The starting design is an 83-residue minibinder that lays its second and third helices along a helical stretch of its target, the conjugal transfer protein TraD from Acidithiobacillus.

Target sequence: MISQAENAQMRHIAALESAKRARETLIRIRRAHERKIKVIKCKGRNHKRLMVGGLADIAGILEMDKETLLGAFMALAGIFNDSAESATTAGWKLTGASELAQHGATRLKK

Starting binder: PPTPRPEALRILRGHLRTLRRLGRELERAPGATPQILEAMRKRIETVEEGIRLVAKGQPDIDAVLALAKQIVAGARQLVRVSQ

In silico complex, binder last:
């Protein structure tokens, strides 16, 4: 036979555990949302990587040696850091737009 | 369809007002121990955090609403058995 004092103590312990579980549930809700956002961002990043690879293929540099290709990209980044709106980059944009039109650029967009 | 955020915040703030009222009732209850009062404070803090998360547009709003409803129901029972 469980006394009234023992029943009251069991109810109080259950109340503490219920409050703890409620907070843990909220943390799980928040973490599930954060994980979903990370997956969406990761998929977006992978799509961008495929697009860049497709552009490299169109430009004829897909098979370039990886160390040489990275060095070229770093030089390109340096140019953008110094003058992102220069006449040079404007000219590059026109050339790229023309080439994408010829290659049916919709294949690179989904 | 998901509950619109302004409506969800209104409901959650109503739950928070109810919890604060129940907390005051619990403080007067003869069966309220320090541990039980702490459990009530933690419930209040959980709903307060839920409001902040929904206001930031973060989580599944309906899951937070369901949790808050369960918290209020548990808090009512806690006050009742502490009388």
């Amino acid at each position: 036979m469980i006394s009234q004092a023992e029943n009251a103590q069991m109810r109080h312990i259950a109340a503490l555990e219920s409050a703890k579980r409620a907070r843990e549930t909220l943390i799980r809700i928040r973490r599930a949302h954060e994980r979903k956002i990370k997956v969406i961002k990761c998929k977006g990043r992978n799509h961008k990587r495929l697009m860049v690879g497709g552009l490299a293929d169109i430009a004829g540099i897909l098979e370039m040696d990886k160390e040489t290709l990275l060095g070229a990209f770093m030089a390109l980044a340096g140019i953008f850091n110094d003058s992102a709106e220069s006449a040079t980059t404007a000219g590059w944009k026109l050339t790229g737009a023309s080439e994408l039109a010829q290659h049916g650029a919709t294949r690179l967009k989904k | 369809p998901p509950t619109p955020r302004p409506e969800a915040l209104r409901i959650l703030r109503g739950h928070l007002r109810t919890l604060r009222r129940l907390g005051r009732e619990l403080e007067r209850a003869p069966g309220a121990t320090p541990q039980i009062l702490e459990a009530m404070r933690k419930r209040i803090e959980t709903v307060e955090e839920g409001i902040r998360l929904v206001a930031k547009g973060q989580p599944d709003i309906d899951a937070v609403l369901a949790l808050a409803k369960q918290i209020v129901a548990g808090a009512r029972q806690l006050v009742r058995v502490s009388q």

The binder's second helix runs from target His12 past Ala19 to Leu26 and Arg30. The following loop meets target His33, and the third helix returns past target Ala22 to Arg11. All structures and binding outcomes here are computed, and none is measured.

## Position 35

Threonine in place of Gln35 leaves predicted binding about the same. Glutamine only grazes target Leu16, while threonine rests against both target His12 and Leu16. The closer fit brings no clear benefit, so the start remains the working design.

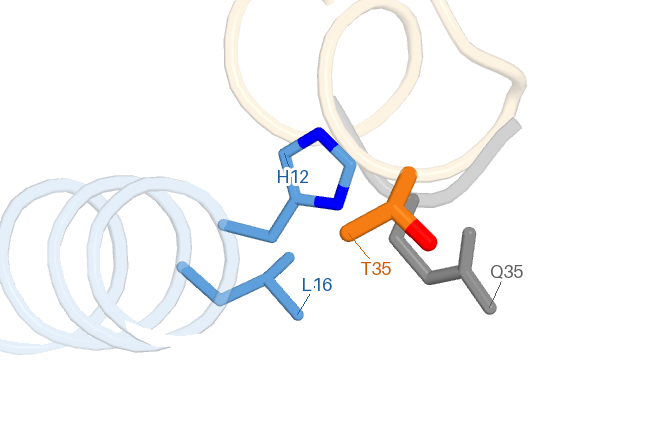
Threonine (orange) in place of Gln35 (gray), beside target His12 and Leu16 (blue). Dashes in these pictures mark polar contacts in a single prediction; only those that persist from model to model count as bonds in the text.

## Positions 35 and 81

Threonine in place of Gln35, now with aspartate in place of Val81, is predicted to strengthen binding. Valine's contact with target Arg11 disappears, and aspartate finds no steady partner. Elsewhere, binder Thr33 gains a hydrogen bond to target His12, binder Lys42 meets target Ala19, and binder Leu78 leaves target Ala15. Since threonine alone is neutral, aspartate seems to make the difference, perhaps by letting the binder settle differently. Both mutations enter the working design.

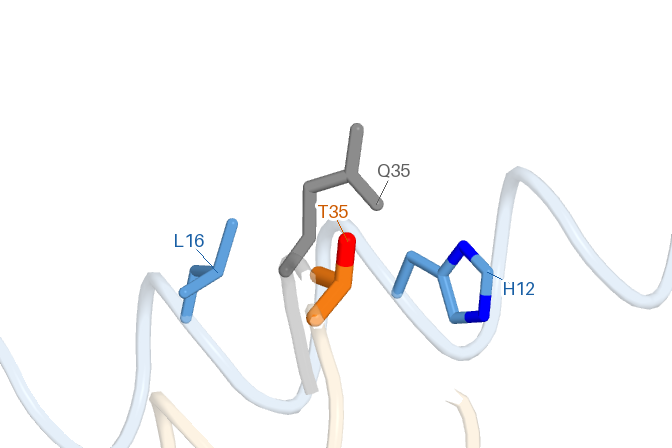
Threonine in place of Gln35, with target His12 and Leu16.

## Position 39

With tryptophan in place of Ala39, the predicted effect is strongly negative. Alanine tucks against target Ala15 and Leu16, whereas the mutant cannot be placed reliably. A double ring probably has too little room where the helices approach so closely.

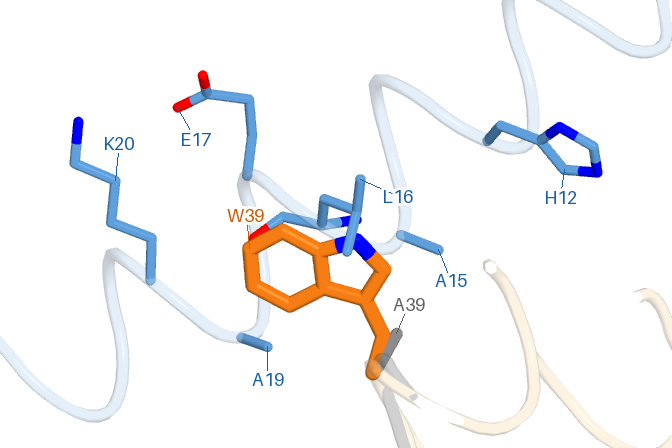
Tryptophan in place of Ala39, overlaid on the earlier pose near target Ala15, Leu16 and Ala19.

## Positions 33 and 39

Tyrosine in place of Thr33 and leucine in place of Ala39 are predicted to weaken binding greatly. No dependable complex emerges. Losing threonine's hydrogen bond to target His12 could be responsible, as could crowding at target Ala15 and Leu16.

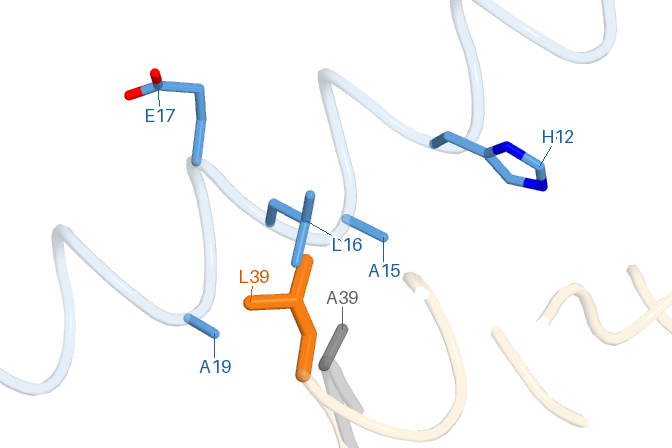
Leucine in place of Ala39, overlaid on the earlier pose near target His12, Ala15 and Leu16.

## Positions 39 and 67

Pairing threonine in place of Ala39 with serine in place of Leu67 has a large negative predicted effect, leaving the binder's placement uncertain. Leucine covers target Ala22, Thr25 and Leu26, a patch that small, polar serine probably cannot fill. Branched threonine may also crowd alanine's spot.

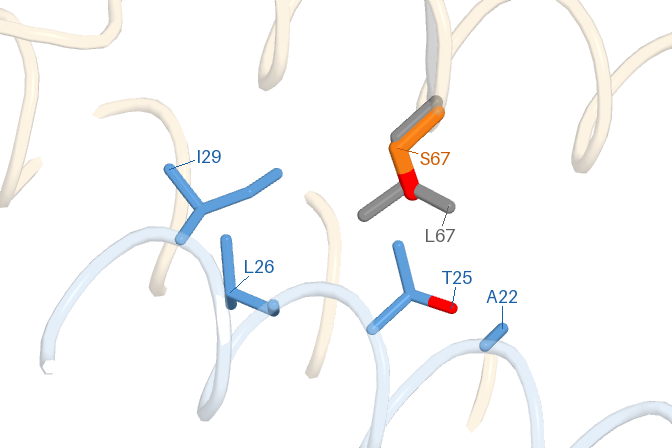
Serine in place of Leu67, overlaid on the earlier pose near target Ala22, Thr25 and Leu26.

## Positions 35 and 81 again

Phenylalanine in place of Thr35 and tyrosine in place of Asp81 are predicted to weaken binding. Phenylalanine keeps threonine's contacts with target His12 and Leu16, tyrosine reaches target Arg11, and binder Arg43 gains a hydrogen bond to the backbone of target Ala15. These contacts do not explain the decline.

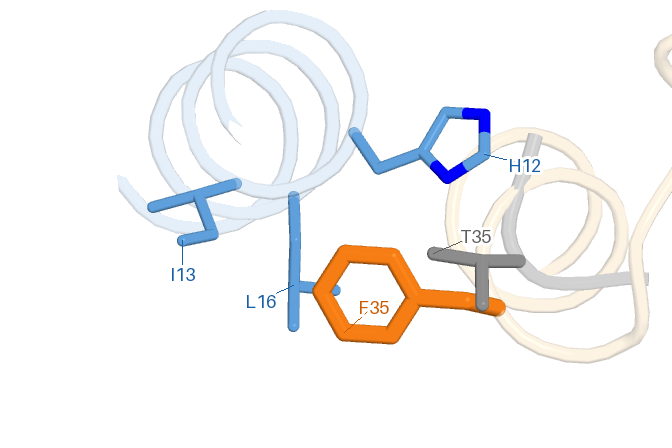
Phenylalanine in place of Thr35, with target His12, Ile13 and Leu16.

## Positions 36 and 46

For histidine in place of Ile36 and tryptophan in place of Thr46, the predicted effect is sharply negative. The original residues lie against target His12 and Leu26, respectively, and the mutant has no convincing bound arrangement. Added polarity at 36 or bulk at 46 could each spoil the fit.

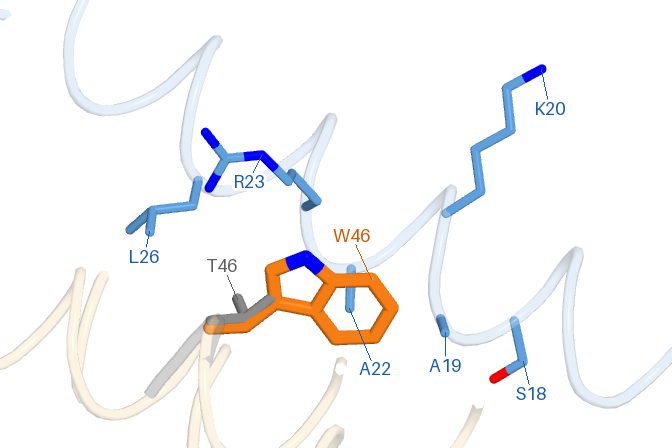
Tryptophan in place of Thr46, overlaid on the earlier pose near target Ala22, Arg23 and Leu26.

## Position 67

Glycine in place of Leu67 is predicted to weaken binding severely. With no side chain to cover target Ala22, Thr25 and Leu26, the model loses its clear docking position. This single mutation suggests that leucine is a hydrophobic anchor, though glycine may also loosen the third helix.

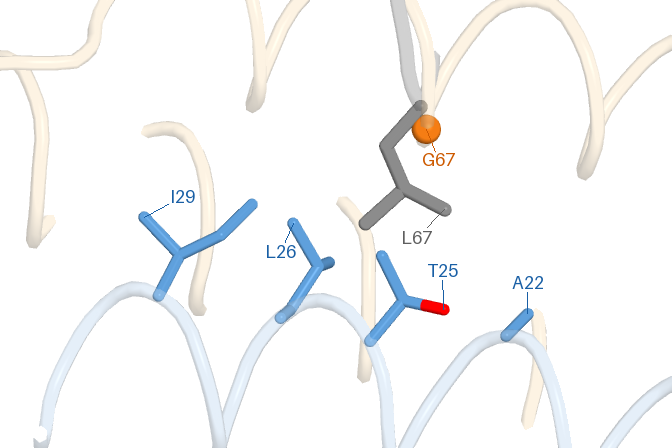
Glycine in place of Leu67, with target Ala22, Thr25, Leu26 and Ile29.

## Positions 39 and 81

Leucine in place of Ala39 plus tyrosine in place of Asp81 gives a strongly negative predicted effect, with no trustworthy pose. Crowding against target Ala15 and Leu16 is again plausible, but tyrosine's share cannot be separated out.

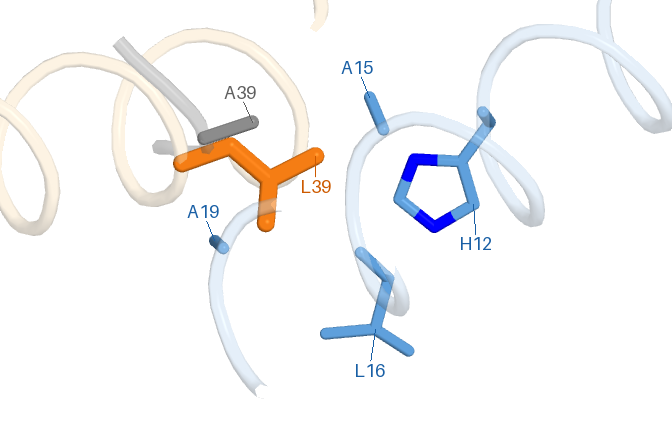
Leucine in place of Ala39, with target His12, Ala15, Leu16 and Ala19.

## Positions 49 and 53

Glutamine in place of Glu49 and valine in place of Leu53 are predicted to weaken binding greatly. Both original residues touch target Leu26, and leucine also reaches target Arg30. The mutant's placement is unresolved. Valine may fall short, or the lost negative charge may matter near the target's arginines.

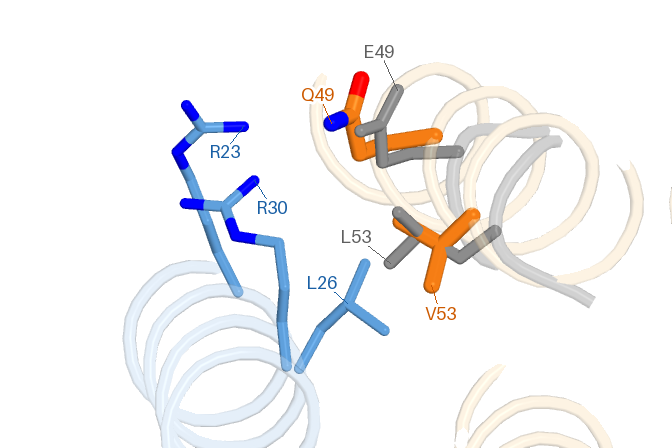
Glutamine in place of Glu49 and valine in place of Leu53, with target Arg23, Leu26 and Arg30.

## Positions 43 and 49

With lysine in place of Arg43 and leucine in place of Glu49, the predicted effect is heavily negative. Arginine hydrogen-bonds to target Ser18 and leans on target Ala19, while glutamate touches target Leu26. The mutant yields no reliable structure to show which change matters.

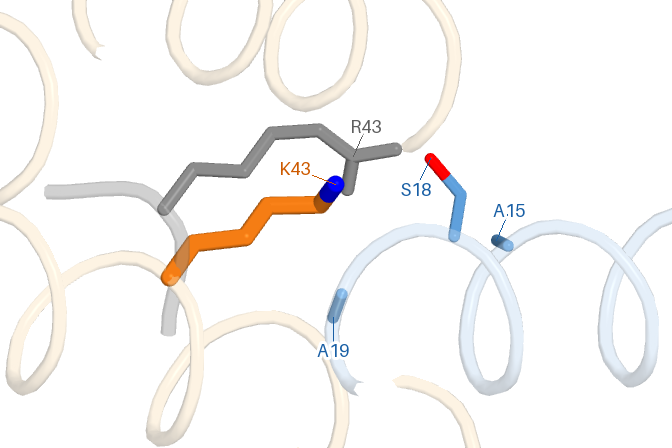
Lysine in place of Arg43, with target Ala15, Ser18 and Ala19.

## Position 42

Isoleucine in place of Lys42 is predicted to strengthen binding greatly. It keeps lysine's contact with target Ala19 and adds target Arg23. A nonpolar side chain probably suits the alanine and the arginine's carbon stem, while removing a positive charge from beside another.

Nearby, binder Glu38 meets target Leu16, and binder Arg43 shifts its hydrogen bond from target Ser18 to the backbone of target Ala15. Binder Val64 loses touch with target Ile29. This mutant becomes the working design.

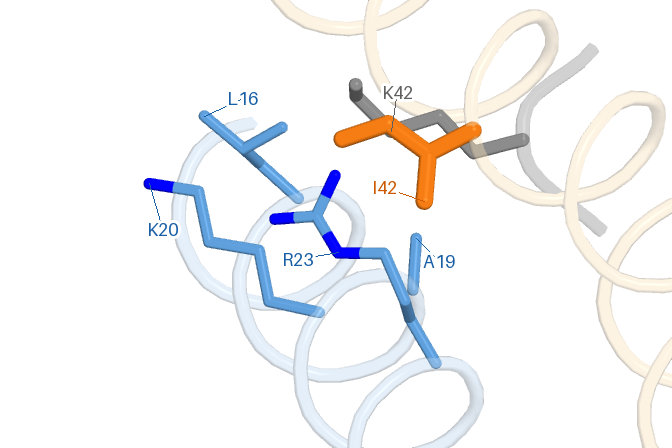
Isoleucine in place of Lys42, with target Leu16, Ala19, Lys20 and Arg23.

## Positions 43 and 59

Tryptophan in place of Arg43 and alanine in place of Pro59 have a positive predicted effect. Tryptophan gives up arginine's hydrogen bond but stays against target Ala19, perhaps burying it better. Alanine, like proline, only brushes target Ile29 and His33. The backbone hydrogen bond to target His33 passes from binder Gln58 to Gly57, and binder Leu78 regains target Ala15. Neither mutation can be credited alone, and both are carried forward.

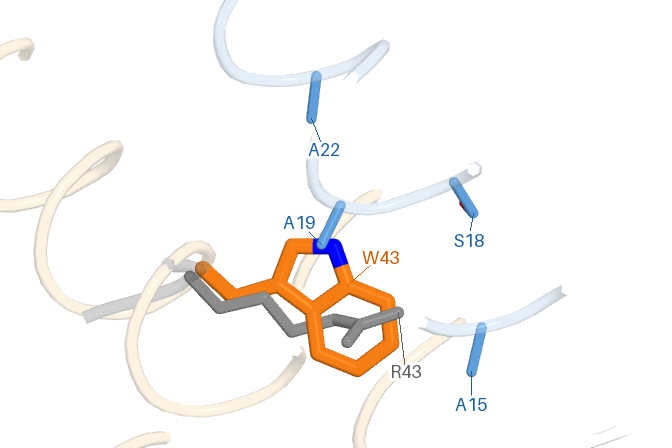
Tryptophan in place of Arg43, with target Ala15, Ser18, Ala19 and Ala22.

## Positions 49 and 59

Leucine in place of Glu49 and valine in place of Ala59 make little difference to predicted binding, so the working design stands. Leucine keeps the contact with target Leu26, and valine settles against target Ile29 and Arg30. Glutamate's charge therefore seems dispensable, at least in this combination.

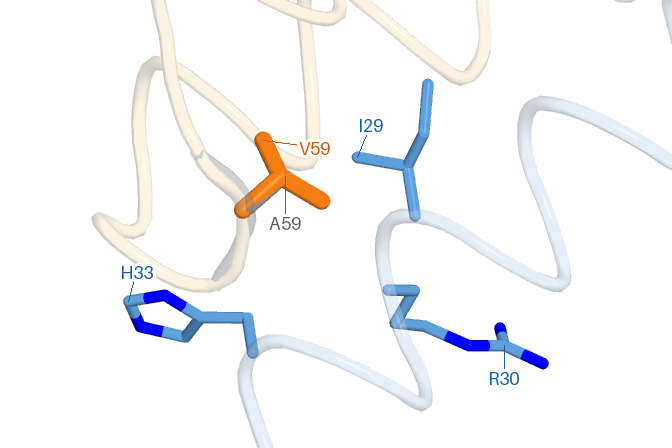
Valine in place of Ala59, with target Ile29, Arg30 and His33.

## Positions 33 and 71

Serine in place of Thr33, together with phenylalanine in place of Ile71, is predicted to weaken binding. Serine preserves the hydrogen bond to target His12 but loses the packing, probably for lack of threonine's methyl group. Phenylalanine still meets target Ala22, though its ring may fit less comfortably.

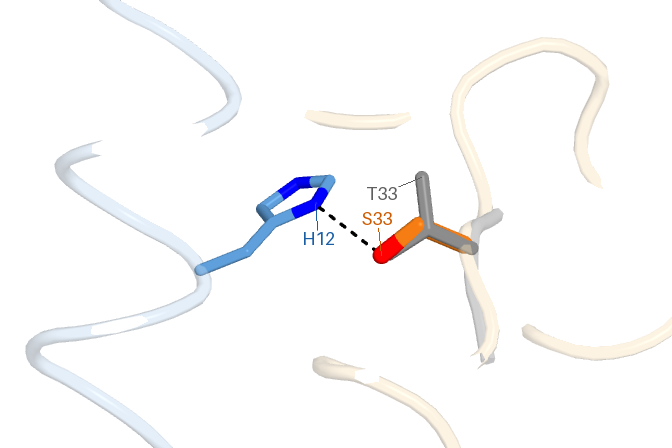
Serine in place of Thr33, with target His12.

## Positions 42 and 57

For valine in place of Ile42 and aspartate in place of Gly57, the predicted effect is neutral, and neither is kept. Valine still touches target Ala19 and Arg23. The hydrogen bond from position 57 to target His33 also survives, presumably because it uses the binder's backbone.

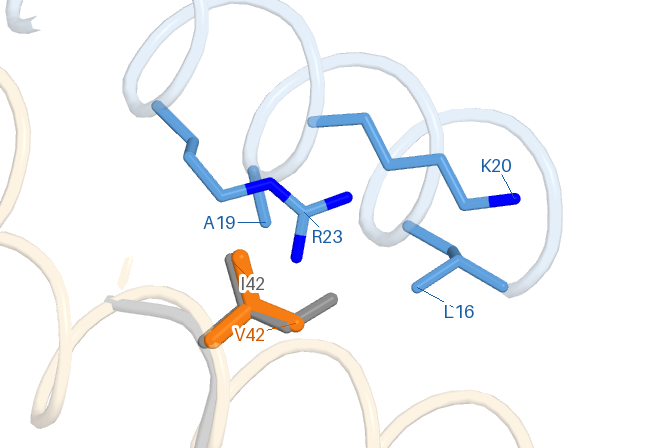
Valine in place of Ile42, with target Leu16, Ala19, Lys20 and Arg23.

## Positions 39 and 43

Tryptophan in place of Ala39 and leucine in place of Trp43 are predicted to weaken binding sharply. The new tryptophan touches target Ala19 as well as Ala15 and Leu16, and leucine stays on target Ala19. However, binder Thr33 loses target His12, and binder Glu38 loses target Leu16. Bulk at 39 probably props this end of the interface open, although leucine may contribute.

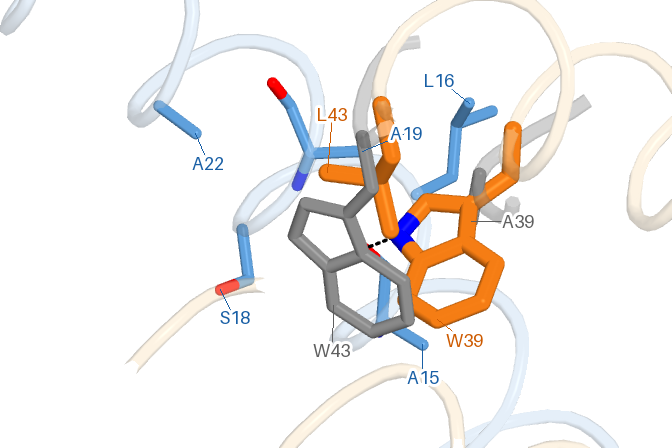
Tryptophan in place of Ala39 and leucine in place of Trp43, with target Ala15, Leu16 and Ala19.

## What the predictions favor

The best design in the series carries Thr35, Ile42, Trp43, Ala59 and Asp81. It has a confidently modelled interface and is predicted to bind far better than the start.

Final binder: PPTPRPEALRILRGHLRTLRRLGRELERAPGATPTILEAMRIWIETVEEGIRLVAKGQADIDAVLALAKQIVAGARQLVRDSQ

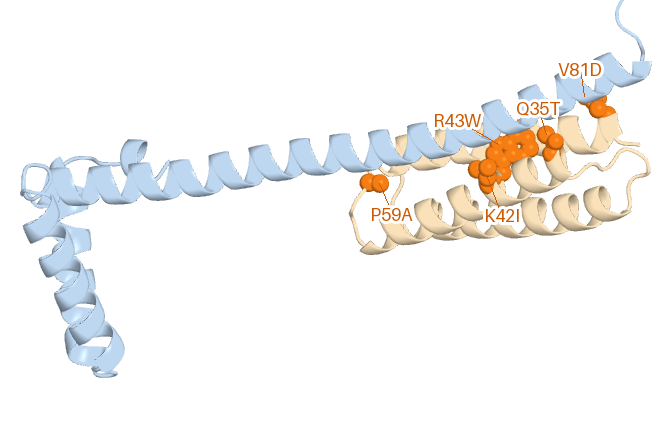
The final complex, with the target pale blue, the binder pale orange and side chains that differ from the start as orange spheres.

The predictions favor a close, largely nonpolar fit along the target helix. The clearest evidence supports small alanine at binder position 39 against target Ala15 and Leu16, a branched hydrophobic residue at 42 against target Ala19 and Arg23, and leucine at 67 across target Ala22, Thr25 and Leu26.

Paired mutations give softer support for keeping binder Thr33 and Ile36 at target His12, binder Trp43 at target Ala19, binder Thr46 and Leu53 at target Leu26, and binder Ile71 at target Ala22. Aspartate is favored at 81 alongside Thr35 despite having no steady contact, while positions 49, 57 and 59 tolerate some variation. The main things to avoid are bulk at 39, lysine at 42 and a tiny residue at 67.